Interviewer: The target is the transcription regulator BetR N-terminal domain-containing protein from Acinetobacter.

Target sequence: MNTRTDKAKLDFAQRLHKGMDLAGYPVRGRARVLSREFEISDKGAGKWLNGEAIPETSKIPHLAKFLKVNAEWLLTGIDNSNVEPKPLEEFSVDKLKNQDIQDLVESLIILEMKGKLSKNLIEAINAVIRLNQDL

Starting binder: SSELMRQLEAFERKFKREGDELALDLAQRLKDALEAYEEGELSRNERKYARIQIQRYFVARAGQPIDPDFKQLNYELYKLFKSPQ

The two are predicted to dock like this:
Amino acid sequence: MNTRTDKAKLDFAQRLHKGMDLAGYPVRGRARVLSREFEISDKGAGKWLNGEAIPETSKIPHLAKFLKVNAEWLLTGIDNSNVEPKPLEEFSVDKLKNQDIQDLVESLIILEMKGKLSKNLIEAINAVIRLNQDL
Amino acid sequence: SSELMRQLEAFERKFKREGDELALDLAQRLKDALEAYEEGELSRNERKYARIQIQRYFVARAGQPIDPDFKQLNYELYKLFKSPQ
């Protein structure tokens, strides 16, 4: 950490605001958007937006992906634009709107984490599903 | 707890060495979430978000081998983040 990081903090805040503009976020409520996305306090997110702190480097890829901007540009201001690799897009539980479906998916994931989602269990579940597909 | 954090840090180093970007991203998110949780600064919605990130990872890796110790670590963190505060 050195005295030149004070300018870096202000420049980062400007790029953060610009990224949020481009992503379509209203100026109001940006700290809360960031605090929810990064699971940090509103105060911590506010420090980023106010030029009082820069996020840990480990958070920069996530922030860039969230805003759909280049990570190097976000961190440094230098635009060596390459399209970033895509996130986990194909299957997302958070897009399920029915709570009962979310609970079912949760139950399956818990069984998998516990090592109890066996191939035989999956086959049994699929068999029940197939019985209902012909109705 | 400090044990869960040590395990997360060990897996973070492992995934970084291996270039496993999906697992590394999850480990880093869980590490930040656990730190906030231990400080009393992880909200109910933020805990739900952390649980959703665990679910997304396991869906994305369905049918692929996952380190059993990492599975167990995710289960313990899932339980921790599901508990009322």

Designer: All structures and binding outcomes here are computed predictions, not measurements.

Interviewer: The first trial is E46R, in the binder's third helix. What happens?

Designer: Affinity is expected to stay about the same. Neither version has a reliable placement on the target, so contacts cannot tell us what the charge reversal does. The starting design remains the baseline, the best design so far.

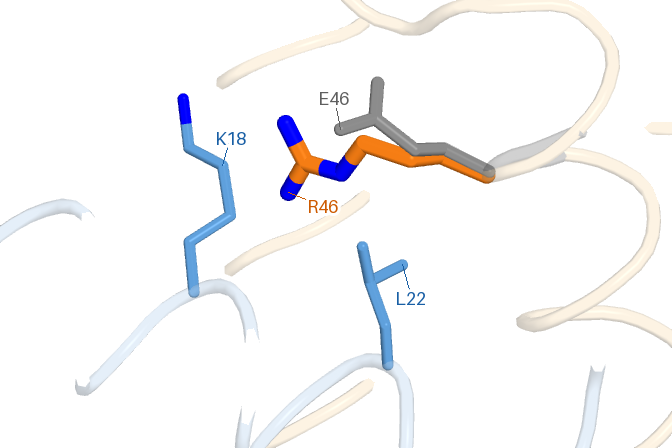
E46R near target K18 and L22, with the old binder laid onto the new pose, the old side chain in gray, the new one in orange and target residues in blue. Here and below, any dashes link polar atoms that lie close in one sampled model; the discussion ignores those that don't recur across predictions.

Interviewer: What about K71V, in helix 4?

Designer: It is expected to reduce affinity. A long, positive side chain becomes a short, branched, nonpolar one, but the binding pose is uncertain before and after, leaving the cause open. K71 stays.

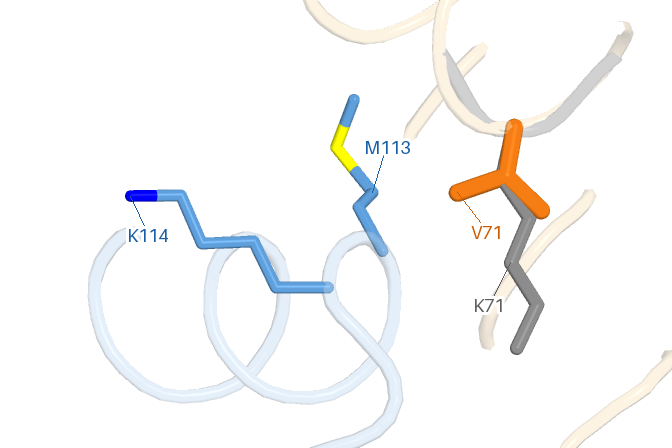
K71V near target M113 and K114, with the old binder laid onto the new pose.

Interviewer: And E41D, in the loop between helices 2 and 3?

Designer: No real change in affinity is expected. Aspartate keeps the negative charge on a shorter side chain, and there is still no dependable pose to interpret. The baseline keeps E41.

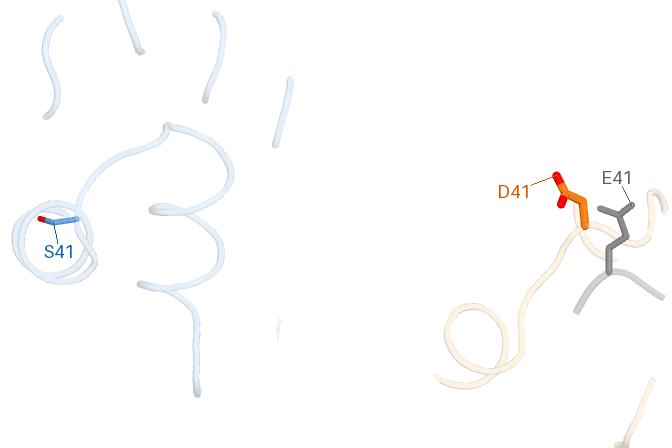
E41D with target S41.

Interviewer: What does Q53H do in helix 3?

Designer: This variant is expected to be a stronger binder. It now takes a credible position on the target, with H53 just grazing target G24. So light a contact hardly explains the gain. Q53H joins the baseline.

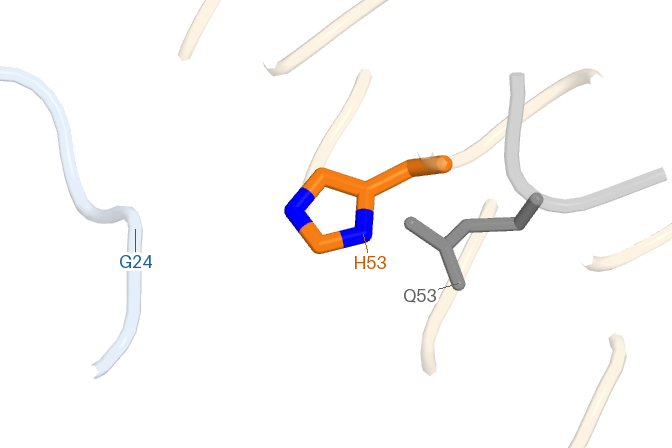
Q53H with target G24.

Interviewer: How does E39R, in helix 2, fare?

Designer: It is expected to be a weaker binder. Binder E39 forms a salt bridge with target R28, and with arginine there the pose becomes uncertain again. Replacing an attracting pair of charges with a repelling pair is the likely cause, so E39 stays.

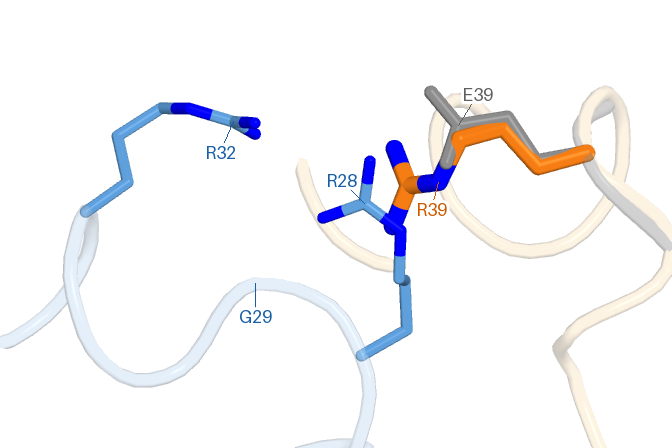
E39R near target R28, G29 and R32, with the variant laid onto the earlier design's pose.

Interviewer: And E35F, one turn earlier on that helix?

Designer: That mutation is expected to enhance affinity. Binder E35 has a salt bridge to target R32, whereas phenylalanine lies against target R28, G29 and R32. Binder E39 also gains packing against target R28, and binder R56 against target E90. An aromatic ring can rest on arginine side chains and approach a glycine closely, which may outweigh the lost charge pair. F35 is carried forward.

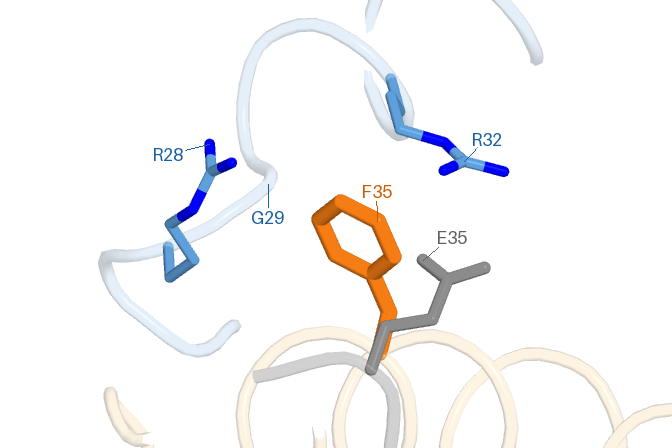
E35F with target R28, G29 and R32.

Interviewer: What comes of combining D32N/Y49F/H53Q/Y78R?

Designer: The result is expected to be a much weaker binder, and it has no trustworthy pose. In the baseline, D32 on helix 2 rests against target V33 and forms a salt bridge with target R36. Y78 on helix 4 hydrogen-bonds to target E106 and packs against E106, I110 and M113. On helix 3, Y49 has no consistent contact, and H53 only brushes target G24.

Neutralizing D32, putting a charge in place of the Y78 ring and undoing Q53H could each hurt, but this trial cannot separate the mutations. None is kept.

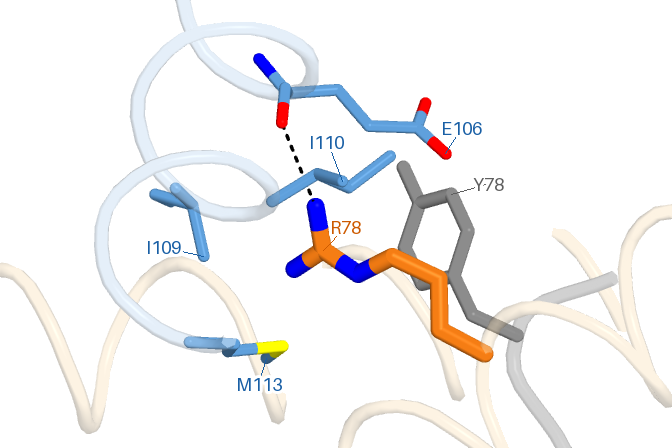
Y78R with target E106, I109, I110 and M113.

Interviewer: What about K31Q, in helix 2?

Designer: It is expected to enhance affinity. The lysine has no lasting contact, while glutamine hydrogen-bonds to target R32. Binder D32 gains a salt bridge to that same arginine, perhaps because a nearby positive charge is gone.

Contacts shift farther away too. Binder R56 trades its packing against target E90 for a hydrogen bond to S92 and a salt bridge with D94, while binder K48 loses its bridge to target D94. Q31 enters the baseline.

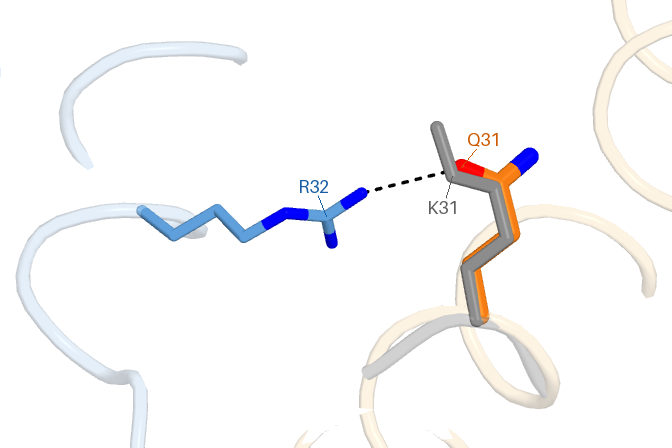
K31Q with target R32.

Interviewer: And Q28R, on the same helix?

Designer: Affinity is expected to be essentially unchanged. Both side chains lie against target R36, though arginine brings a like charge close to it, and binder R56 loses its salt bridge with target D94. The retained packing may be why the change is tolerated. The baseline stays as it is.

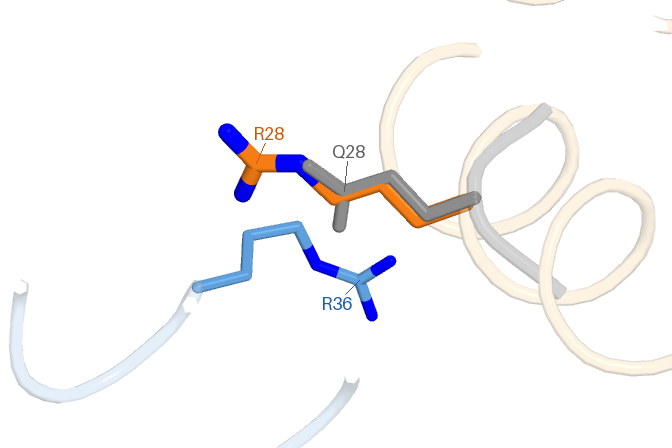
Q28R with target R36.

Interviewer: What does Y75I do in helix 4?

Designer: It is expected to reduce affinity sharply. Tyrosine covers target I110, M113 and K114, while isoleucine reaches only M113 and K114. Binder I52 also loses its packing against target D94, and binder R56 its links to target S92 and D94. Being hydrophobic seems insufficient here, and the ring's reach probably matters. Y75 stays.

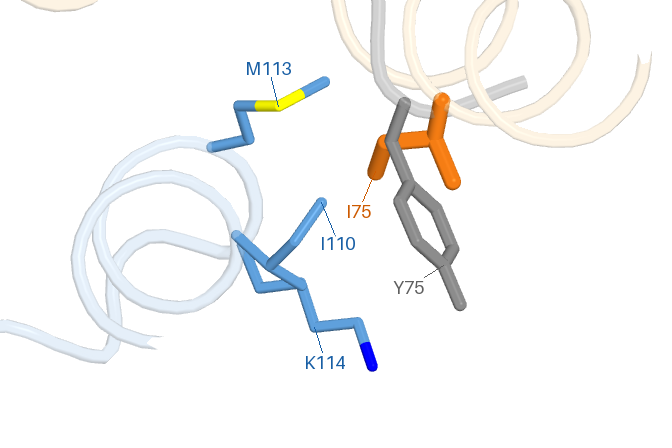
Y75I with target I110, M113 and K114.

Interviewer: Back at binder position 71, how does K71L fare?

Designer: This is expected to be a far weaker binder. Lysine forms a salt bridge with target E112 and lies along target M113. Leucine loses the bridge and scarcely reaches M113, and binder F58 loses its packing against target I109. Lysine's length and charged tip probably both help, which would also fit the earlier valine result. K71 is retained.

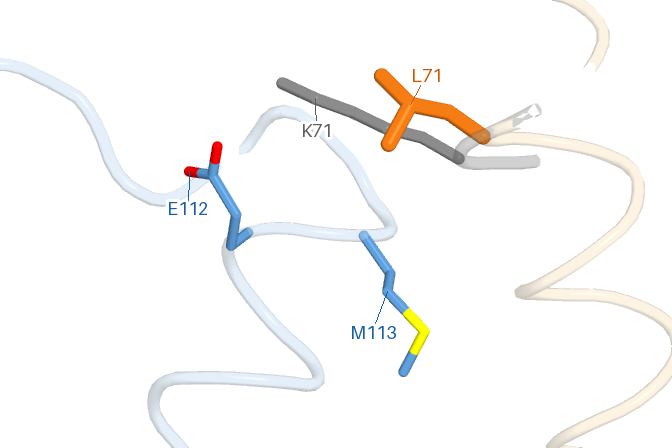
K71L with target E112 and M113.

Interviewer: What about E41N, in the loop?

Designer: It is expected to reduce affinity greatly. Binder E41 rests against target R28, and with asparagine the binder can no longer be placed reliably. Negative charge near that arginine may matter even without a salt bridge. The neutral outcome of E41D fits that idea, though it comes from a design with an uncertain pose. E41 stays.

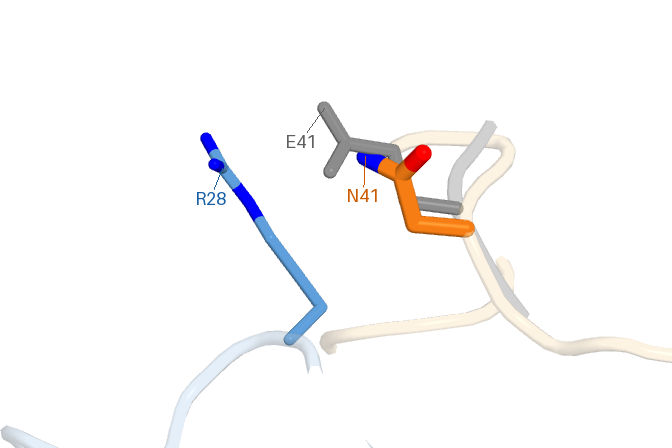
E41N with target R28.

Interviewer: What comes of combining E21P/Q28R/Y49N/I52L?

Designer: Together they are expected to make a stronger binder. On helix 2, position 21 has no stable target contact as either glutamate or proline, and binder R28 again keeps the packing against target R36 while bringing like charges together. On helix 3, Y49N gives up a faint contact with target G24, and L52 sits against target D94 as isoleucine does. Binder R56 loses its salt bridge to D94.

These contacts don't explain the gain. Q28R alone makes little difference, and the other mutations are not tested separately, so none can take the credit. All four enter the baseline.

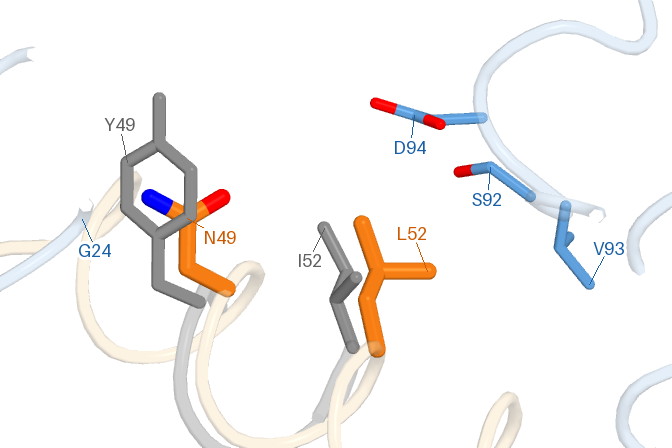
I52L and Y49N with target G24, S92, V93 and D94.

Interviewer: And E41Y, back in the loop?

Designer: A much weaker binder is expected. Tyrosine still lies against target R28, but binder E39 loses both its packing and its salt bridge with that arginine. Taken with E41N, this suggests that contact alone is not enough and that an acidic residue suits the position. The baseline keeps E41.

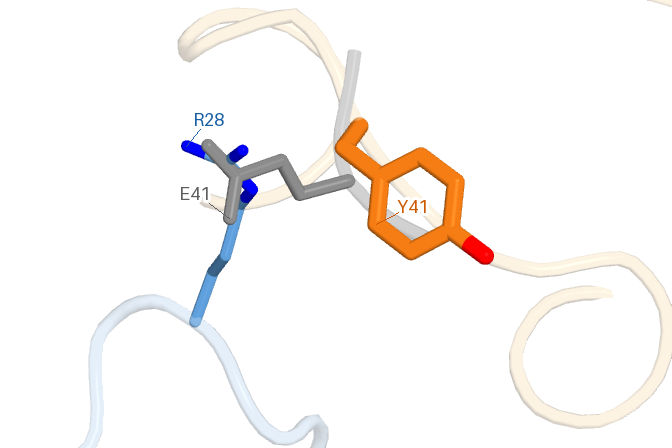
E41Y with target R28.

Interviewer: What does A33S do in helix 2?

Designer: It is expected to leave affinity about where it is. Alanine and serine both just skim target P26, so the added hydroxyl appears to offer nothing. A33 stays.

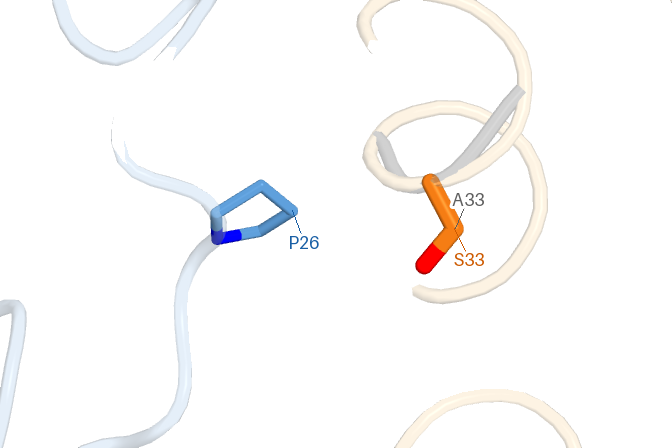
A33S with target P26.

Interviewer: How does E46W, in helix 3, fare?

Designer: It is expected to reduce affinity. Glutamate packs against target P26 and hydrogen-bonds to the backbone of target V27, while tryptophan keeps only the packing. Binder E41 picks up both kinds of contact, and binder E39 gains a backbone hydrogen bond to target R28.

However, E39 loses its salt bridge to that arginine, binder A36 no longer packs against it, and binder L42 comes off target P26. The bulky ring seems to rearrange this patch at a net cost, so E46 stays.

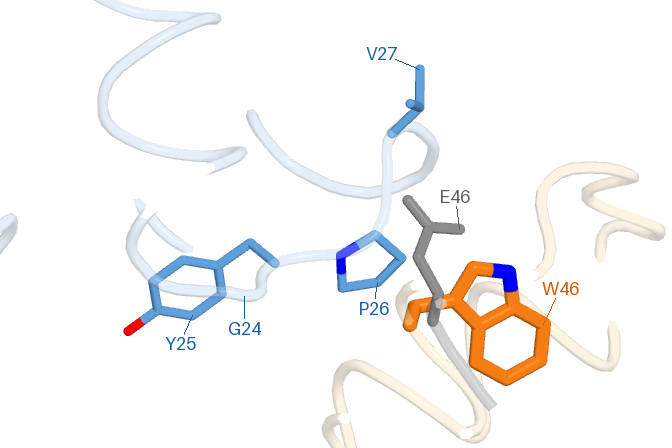
E46W with target G24, Y25, P26 and V27.

Interviewer: Which design is best overall?

Designer: The one carrying E21P/Q28R/K31Q/E35F/Y49N/I52L/Q53H. It is expected to be a much stronger binder than the starting design, and its interface is predicted with confidence.

Final binder: SSELMRQLEAFERKFKREGDPLALDLARRLQDALFAYEEGELSRNERKNARLHIQRYFVARAGQPIDPDFKQLNYELYKLFKSPQ

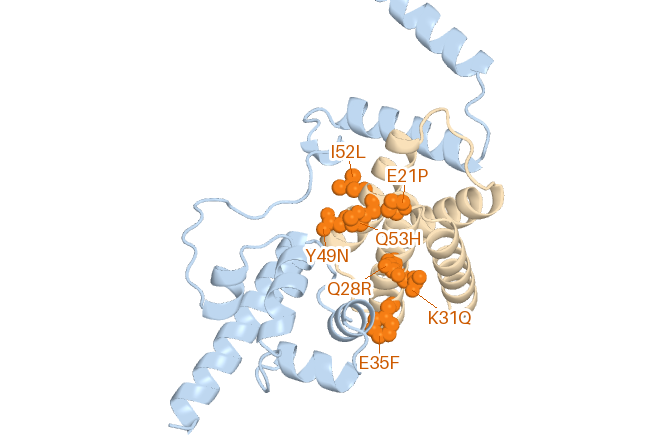
The whole final complex, with the target in pale blue, the binder in pale orange and side chains that differ from the start as orange spheres.

Interviewer: What does this target want from a binder?

Designer: The predictions favor covering two patches. The first is the arginine-rich stretch from target P26 to R36. It suits acidic binder residues, with E39 and E41 at target R28, D32 at target R36, and E46 at the backbone of target V27. It also favors an aromatic ring at binder position 35, over target G29 and R32. Glutamine is preferred to lysine at binder position 31, and histidine to glutamine at 53, though neither is among the final design's main contacts.

The second patch is the target's helical surface from E106 to K114. There the predictions favor large rings over the hydrophobic I109, I110 and M113, supplied by binder F58, Y75 and Y78, although only Y75 is tested alone. At the edges, binder K71 and K82 pair with target E112 and E106, respectively.

The predictions argue against reversing the charge at binder position 39, removing it at 41, placing a bulky ring at 46, or using shorter aliphatic side chains at 71 and 75.